# Designing an antibody Fv against a bacterial acyltransferase

The target was acyl-[acyl-carrier-protein]--UDP-N-acetylglucosamine O-acyltransferase from a Pseudomonadota bacterium.

Target sequence: MGNDNWIMAYVHIAHDCQVGNNTIFANNTTLGGHVEVGDNVIFGGFSGAHQFCKIGAHSFLGMYSGVARDLPPYVIVMGQPAEPRGINPLGFKKKRFLKGSNKEH

Starting Fv, numbered sequentially along each chain: VH: EVQLVESGGGLIQPGGSLRLSCSASEFTISDYYMTWVRQAPGKGLEWVSIIVDKRTTIYADSVKGRFSISRDDSRNTLYLQMNSLRAEDTAVYYCARMLYAFPDDGISFFLDIWGQGTMVTVSS VL: QSALTQPPSASGSPGQSVTISCTGTRSNIGALIGASWYQQHPGKAPKLIISEDSKRPSGVPARFSGSKSGNRASLTVSGLQTEDEADYYCSSLDVNTFSTVFGTGTKVTVL

Co-folded model of the target and the binder:
Amino acid sequence: MGNDNWIMAYVHIAHDCQVGNNTIFANNTTLGGHVEVGDNVIFGGFSGAHQFCKIGAHSFLGMYSGVARDLPPYVIVMGQPAEPRGINPLGFKKKRFLKGSNKEH
Amino acid sequence: EVQLVESGGGLIQPGGSLRLSCSASEFTISDYYMTWVRQAPGKGLEWVSIIVDKRTTIYADSVKGRFSISRDDSRNTLYLQMNSLRAEDTAVYYCARMLYAFPDDGISFFLDIWGQGTMVTVSS
Amino acid sequence: QSALTQPPSASGSPGQSVTISCTGTRSNIGALIGASWYQQHPGKAPKLIISEDSKRPSGVPARFSGSKSGNRASLTVSGLQTEDEADYYCSSLDVNTFSTVFGTGTKVTVL
């Protein structure tokens, strides 16, 4: 477990997980075994990741989201199984950030 | 011009129903999170609902079970169905577009485009 | 009940600075969820003036600045002008519920 992490109530981090720095685990977040969590990842309430998943840095898992595969960095995911939300995978990411955002996804 | 225009407000009796519309110009609403925010006369802003996609909608506790957010992608229009209206639902209702960004730490959500609002009055 | 706390009012003379605090919790601003700020003139819709704690959208004067530390965000209006008289709201998001939260609002009066 890295530094500056915030773990709220009823969080379960199973065996052999590797958690980076500056992460947030909101209430009732659950990780299976051998999950790798990048820096600056935020887990929303009741979110979780299946064993052996790699969660890319700066990603946000929305409330009740369940991740069943690796996530790239800088995505918002929601649902079970979790799906990217608010980012068009067909390349419209740059359009959304032309209006003053300082990051691309 | 990128624009949101609300309509459908009016005077309604308690227990009644009303459907608000929000038409978007020069952007596709299905590419963004869309939000309803209300403001009672002389009061502050209160978040009402957000639609992430057709399957993912979230509501404030004060309206949960009575209000339903939806969208019609073919008309590029956001809706708020309001049922079982109460006097405390009296407010100007705004639709707004939500963007997000990743600063050095964490994440930021913000409402970059707002409509002009539509007034809903619930009174006998 | 998850409103962010703001002072109800602030005032200054033209050319002075006012700073508005916005205090959240460890579930929103304190959970590294950025703050945004909205200006609202009477009878008008709110307008985004600060996003991502400190970023100004195009067209917002440089006299508006924002910062965040811990669970507290701040908006400063320097070089106060008559048109800055308005209501100001901060906003963030709760990580547990994905609910947007607004501040209680601050009325800025230019004396």

All structures and binding outcomes here were computed, not measured.

1. The first variant combined heavy-chain D53T/R97M, in CDR-H2 and CDR-H3, and predicted affinity fell. Asp53 had formed a salt bridge with target Arg85, while Arg97 had no stable target contact. The variant could not be placed reliably on the target, so the loss of that charge pair was only a plausible cause. The starting design remained the incumbent.

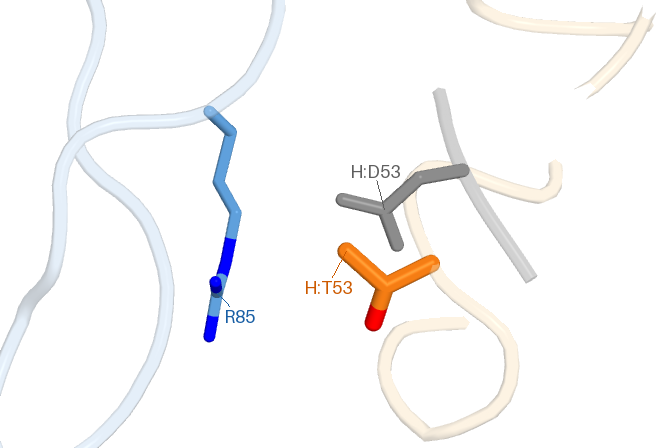
Heavy-chain D53T beside target Arg85, with the old side chain in gray, the new one in orange and the target in blue. Here and below, any dashes link polar atoms that lie close in one sampled model; a bond that most other predictions lack is treated as absent in the text.

2. Heavy-chain D31E in CDR-H1 and light-chain I33M in CDR-L1 left predicted affinity about the same. Glu31 traded a glancing contact with target Asn88 for packing against Ile87, and Met33 settled more firmly against target Ile42 and Phe60. The added contact brought no evident benefit, and neither substitution was kept.

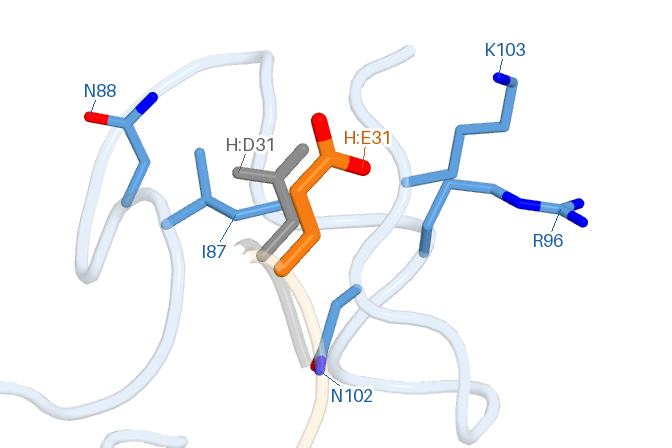
Heavy-chain D31E with target Ile87, Asn88 and Arg96 among its neighbours.

3. With heavy-chain D31H/K54E, the modelled interface improved. His31 only grazed target Ile87 and Asn88, and position 54 in CDR-H2 made no lasting contact before or after. Nearby, however, heavy-chain Arg55 gained a salt bridge to target Glu83, and heavy-chain Thr56 a hydrogen bond to target Arg85. Reversing the charge at 54 may have suited a loop facing an arginine, though neither substitution was tested alone. This variant became the incumbent.

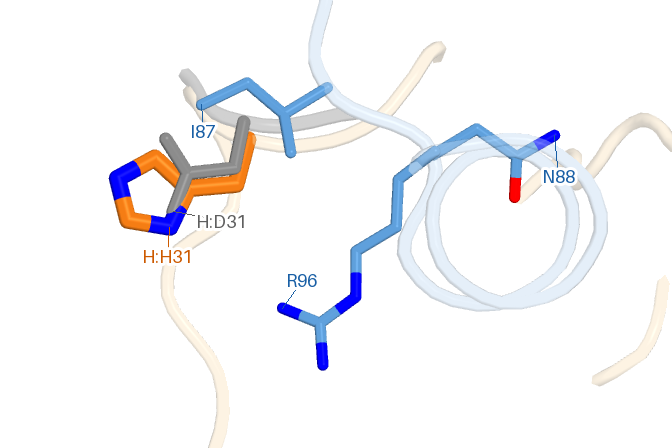
Heavy-chain D31H near target Ile87, Asn88 and Arg96.

4. Heavy-chain Y33F/D105P, in CDR-H1 and CDR-H3, was predicted to be harmful. Phe33 still lay against target Arg85 but lacked the hydroxyl for a hydrogen bond to its backbone. Pro105 gave up the hydrogen bond to target Asn22 and merely brushed Asn40. Either polar loss could have mattered, and the pair was dropped.

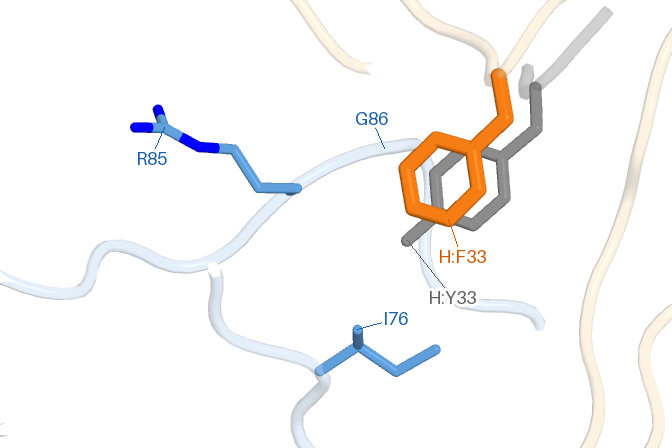
Heavy-chain Y33F with target Ile76, Arg85 and Gly86.

5. Heavy-chain D53N, made alone, sent predicted affinity sharply lower. Asn53 touched target Arg85 but could not keep the salt bridge. The binder shifted, and heavy-chain Thr56 lost its hydrogen bond to the same arginine. Because asparagine is nearly the shape of aspartate, the result pointed to the negative charge as the important feature. Asp53 stayed.

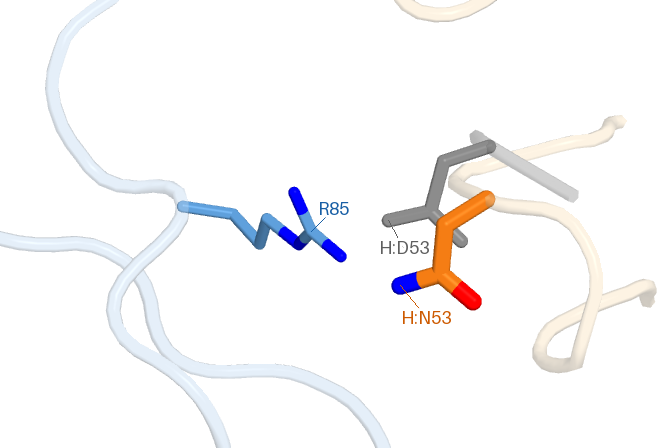
Heavy-chain D53N next to target Arg85.

6. Heavy-chain F109L in CDR-H3 came with light-chain R26K in CDR-L1, and the modelled interface deteriorated badly. The smaller Leu109 no longer reached target Ile76, whereas Lys26 rested against target Trp6 as arginine had. Heavy-chain Asp105 also lost its hydrogen bond to target Asn22. Lost aromatic packing was a likely contributor, but the pairing left the blame unresolved, and both were discarded.

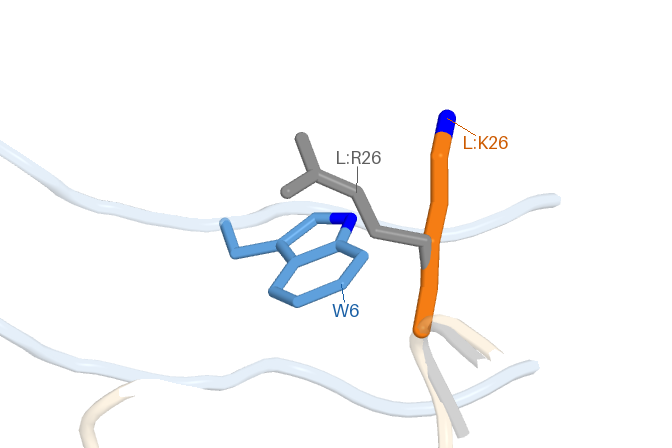
Light-chain R26K beside target Trp6.

7. Predicted affinity fell steeply with heavy-chain Y100P in CDR-H3 and light-chain T97G in CDR-L3. Tyr100 had leaned on target Ile76, and Thr97 had skimmed target Met63. No dependable model of the new complex emerged. Proline restricts a backbone and glycine loosens it, so either loop might have changed shape as well as losing contact. The incumbent stood.

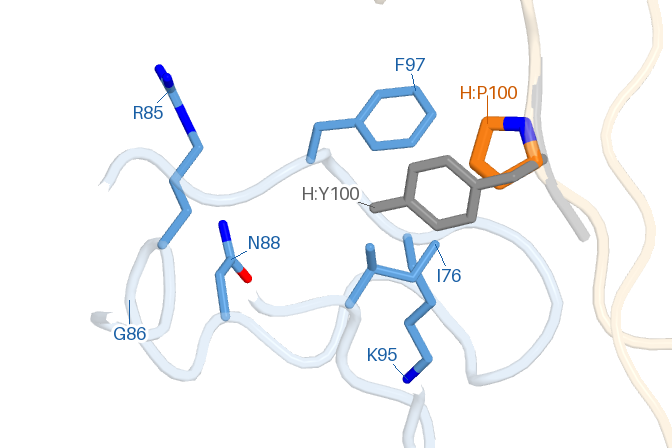
Heavy-chain Y100P amid target residues including Ile76, Arg85, Gly86 and Asn88.

8. Heavy-chain D53P with light-chain S27T in CDR-L1 was expected to hurt. Pro53 lost the salt bridge to target Arg85, and heavy-chain Tyr33 and Val52 lost interactions with that residue too. Thr27 sat more snugly against target Met8, which apparently could not offset the disruption around the arginine. Neither was carried forward.

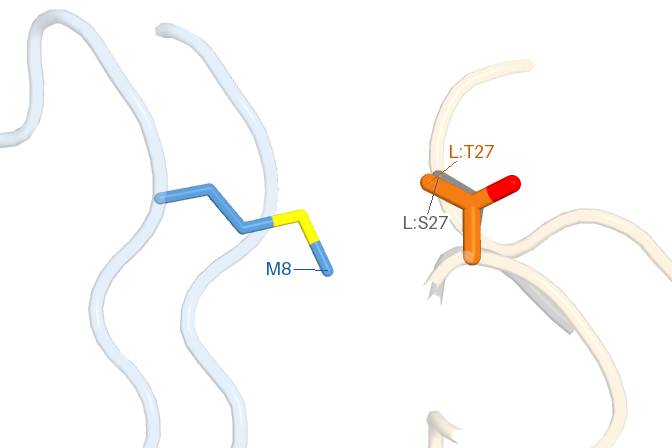
Light-chain S27T next to target Met8.

9. Light-chain A31M/F98W, in CDR-L1 and CDR-L3, gave much lower predicted affinity. Ala31 had been in light contact with target Met8, Ile24 and Ile42, while Phe98 lay against target Phe60 and Met78. Both replacements were bulkier and may have crowded this hydrophobic surface, but the variant's placement was too uncertain to tell. It was set aside.

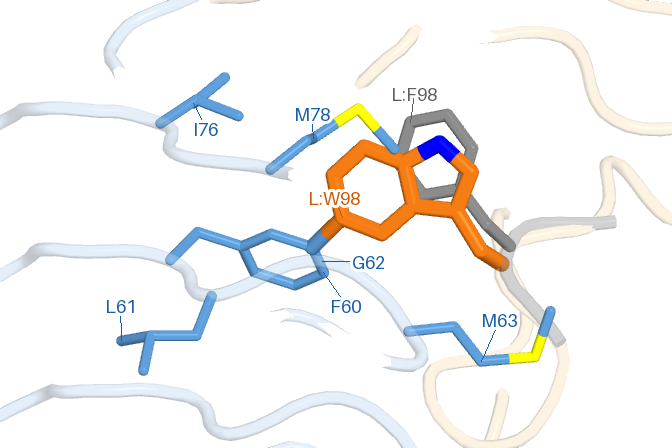
Light-chain F98W with surrounding target residues, including Phe60, Met63, Ile76 and Met78.

10. The modelled interface deteriorated with light-chain R26K/S27I. Lys26 kept the contact with target Trp6, and Ile27 added hydrophobic packing against Trp6 and Met8. Elsewhere, hydrogen bonds disappeared between light-chain Val95 and target Gly45 and between heavy-chain Asp105 and target Asn22. The local gain may have come at the expense of the wider fit, and the incumbent was retained.

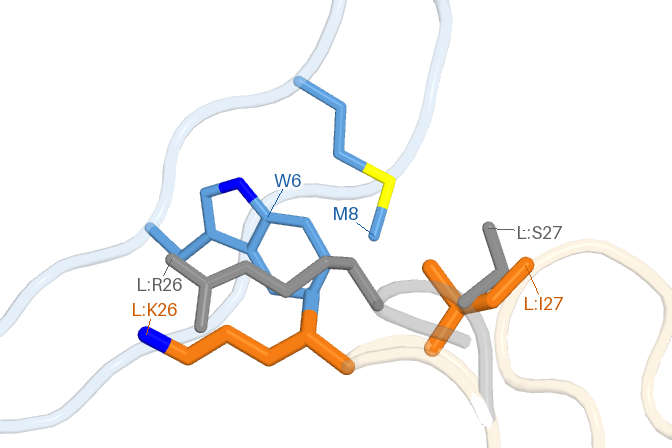
Light-chain R26K/S27I with target Trp6 and Met8.

11. Heavy-chain R55G/F110Y, in CDR-H2 and CDR-H3, was predicted to be harmful. Gly55 removed a positive charge close to target Arg85, but also the salt bridge to target Glu83. Position 110 had no persistent contact in either form. The binder moved, and heavy-chain Tyr33, Val52 and Thr56 lost interactions with Arg85, perhaps because glycine made the loop more flexible. The pair was not kept.

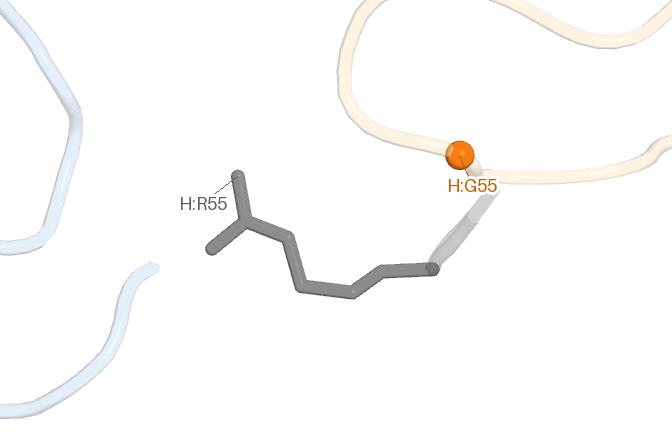
Heavy-chain R55G, with the old binder overlaid on the new pose and no target residue near enough to draw.

12. Predicted affinity rose with heavy-chain R55D/T56I, both in CDR-H2. Asp55 gave up the pairing with target Glu83 but replaced the repulsion near target Arg85 with a salt bridge. Ile56 exchanged a hydrogen bond for packing against target Met78 and Arg85. Better charge matching and added nonpolar contact could each have contributed, and both substitutions entered the incumbent.

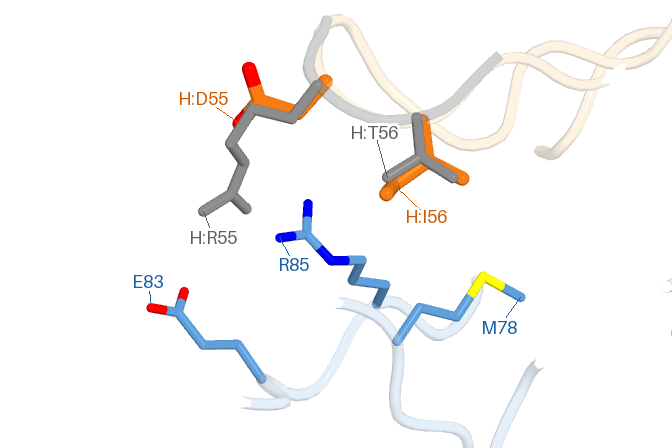
Heavy-chain R55D/T56I with target Met78, Glu83 and Arg85.

13. Light-chain F98M was predicted to be harmless, though no better. Met98 preserved the contacts with target Phe60 and Met78 and also reached Gly62. A flexible hydrophobic side chain thus seemed able to stand in for the ring. The incumbent kept Phe98.

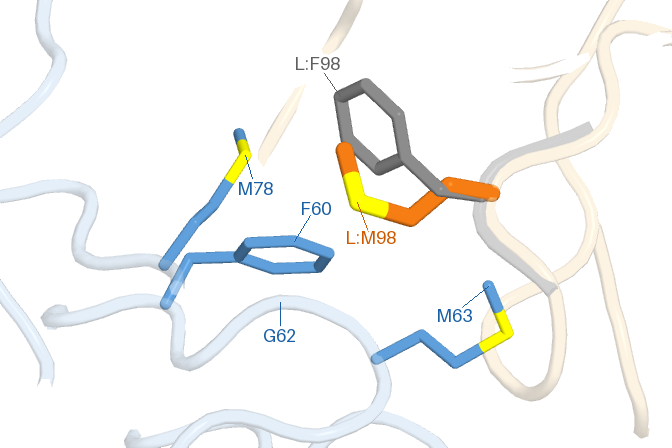
Light-chain F98M among target Phe60, Gly62, Met63 and Met78.

14. Heavy-chain D55R/G106E lowered predicted affinity. Arg55 put a like charge back beside target Arg85 in place of the salt bridge. In CDR-H3, Glu106 lost glycine's faint contact with target Ile42. The binder also shifted, separating heavy-chain His31 from target Asn88. The variant was dropped, and its result fitted a preference for an acid at 55 without isolating it.

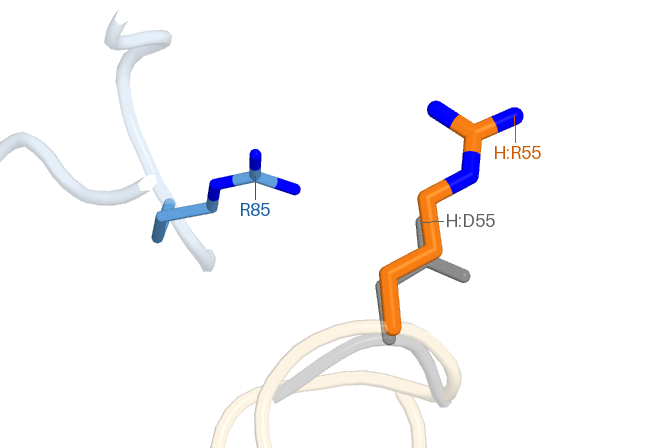
Heavy-chain D55R beside target Arg85.

15. On its own, light-chain N96T in CDR-L3 was expected to hurt. Asn96 had rested against target Asn27 and hydrogen-bonded to its backbone, whereas Thr96 touched target Met8 instead. Heavy-chain His31 again lost its hold on target Asn88. Threonine's shorter polar reach probably could not span the gap to Asn27, and the substitution was rejected.

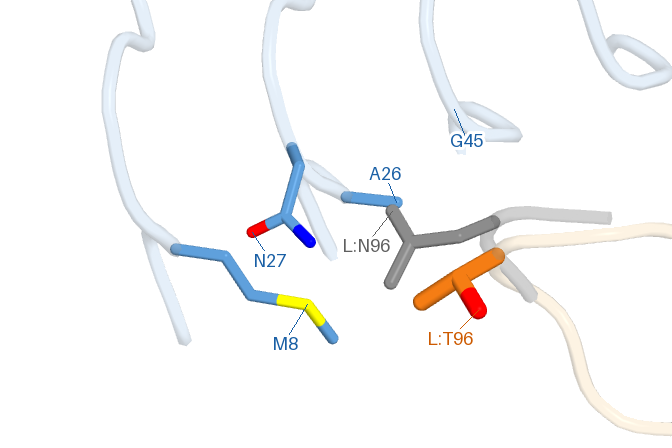
Light-chain N96T with target Met8, Ala26, Asn27 and Gly45.

16. Predicted affinity was essentially unchanged by heavy-chain D105R. Arg105 still hydrogen-bonded to target Asn22 and added some packing there. A neutral amide can partner either a donor or an acceptor, which may explain why reversing the charge mattered so little. Asp105 remained.

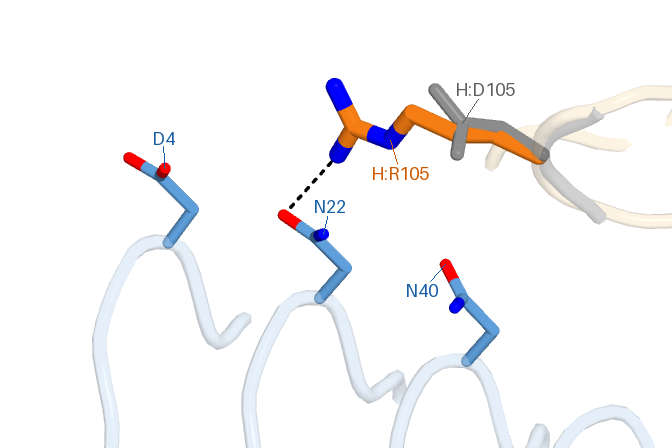
Heavy-chain D105R near target Asp4, Asn22 and Asn40.

17. Light-chain N96Q was predicted to be helpful. Gln96 kept the hydrogen bond to the backbone of target Asn27 and also bonded to its side chain. It nestled against target Gly45 and took over the backbone hydrogen bond that light-chain Val95 had made there. Set beside threonine and asparagine, this suggested that a longer amide better reached the polar groups on offer. The variant became the incumbent.

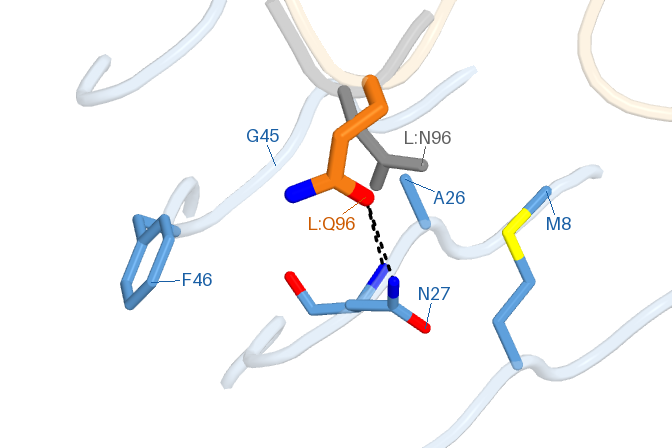
Light-chain N96Q with target Met8, Ala26, Asn27, Gly45 and Phe46.

18. With heavy-chain F102H in CDR-H3 and light-chain L93Y in CDR-L3, the modelled interface deteriorated severely. Phe102 had lain against target Tyr74, and Leu93 against target Phe60. The variant had no trustworthy bound structure, so histidine's polarity and tyrosine's bulk remained only possible explanations. Neither was adopted.

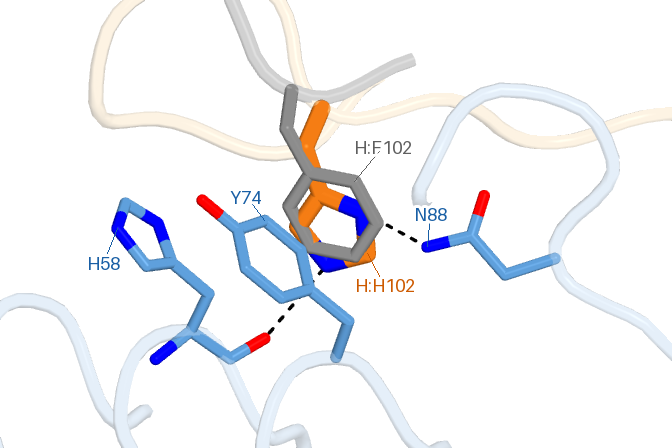
Heavy-chain F102H near target His58, Tyr74 and Asn88.

The best design overall was variant 17, carrying heavy-chain D31H/K54E/R55D/T56I and light-chain N96Q. Its predicted affinity was far higher than that of the starting design, and its interface was modelled with confidence.

Final sequence: VH: EVQLVESGGGLIQPGGSLRLSCSASEFTISHYYMTWVRQAPGKGLEWVSIIVDEDITIYADSVKGRFSISRDDSRNTLYLQMNSLRAEDTAVYYCARMLYAFPDDGISFFLDIWGQGTMVTVSS VL: QSALTQPPSASGSPGQSVTISCTGTRSNIGALIGASWYQQHPGKAPKLIISEDSKRPSGVPARFSGSKSGNRASLTVSGLQTEDEADYYCSSLDVQTFSTVFGTGTKVTVL

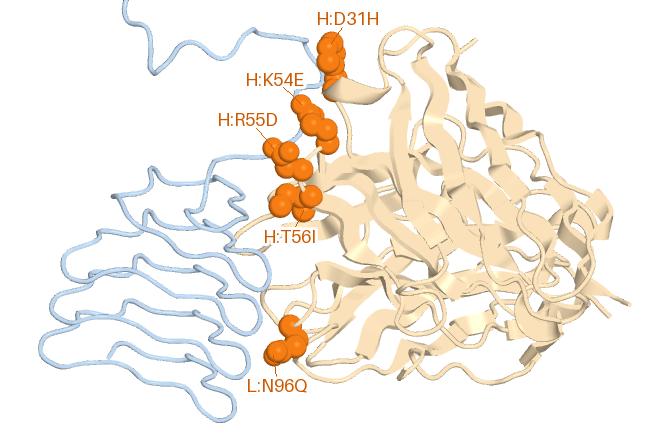
The whole final complex, with the target in pale blue, the binder in pale orange and side chains that differ from the start as orange spheres.

The predictions favored an acidic CDR-H2 around target Arg85, with salt bridges from heavy-chain Asp53 and Asp55 and nonpolar support from Val52 and Ile56. The evidence for charge was clearest at 53. They also favored hydrogen bonds to exposed target backbone, made by heavy-chain His31, Tyr33 and Tyr100 along the stretch from Arg85 to Asn88, and by light-chain Gln96, whose long amide suited target Asn27.

Over target Phe60, Tyr74, Ile76 and Met78, the preferred designs kept a hydrophobic cover of heavy-chain Tyr100, Phe102, Ile107 and Phe109 and light-chain Leu93 and Phe98. Methionine was tolerated at light-chain 98, as was arginine at heavy-chain 105. The clearest changes to avoid were neutralizing heavy-chain Asp53 and replacing the amide at light-chain 96 with threonine. Paired substitutions argued more tentatively against positive charge beside target Arg85, new prolines or glycines in the contact loops, and shrinking the CDR-H3 aromatics or adding bulky rings to CDR-L3.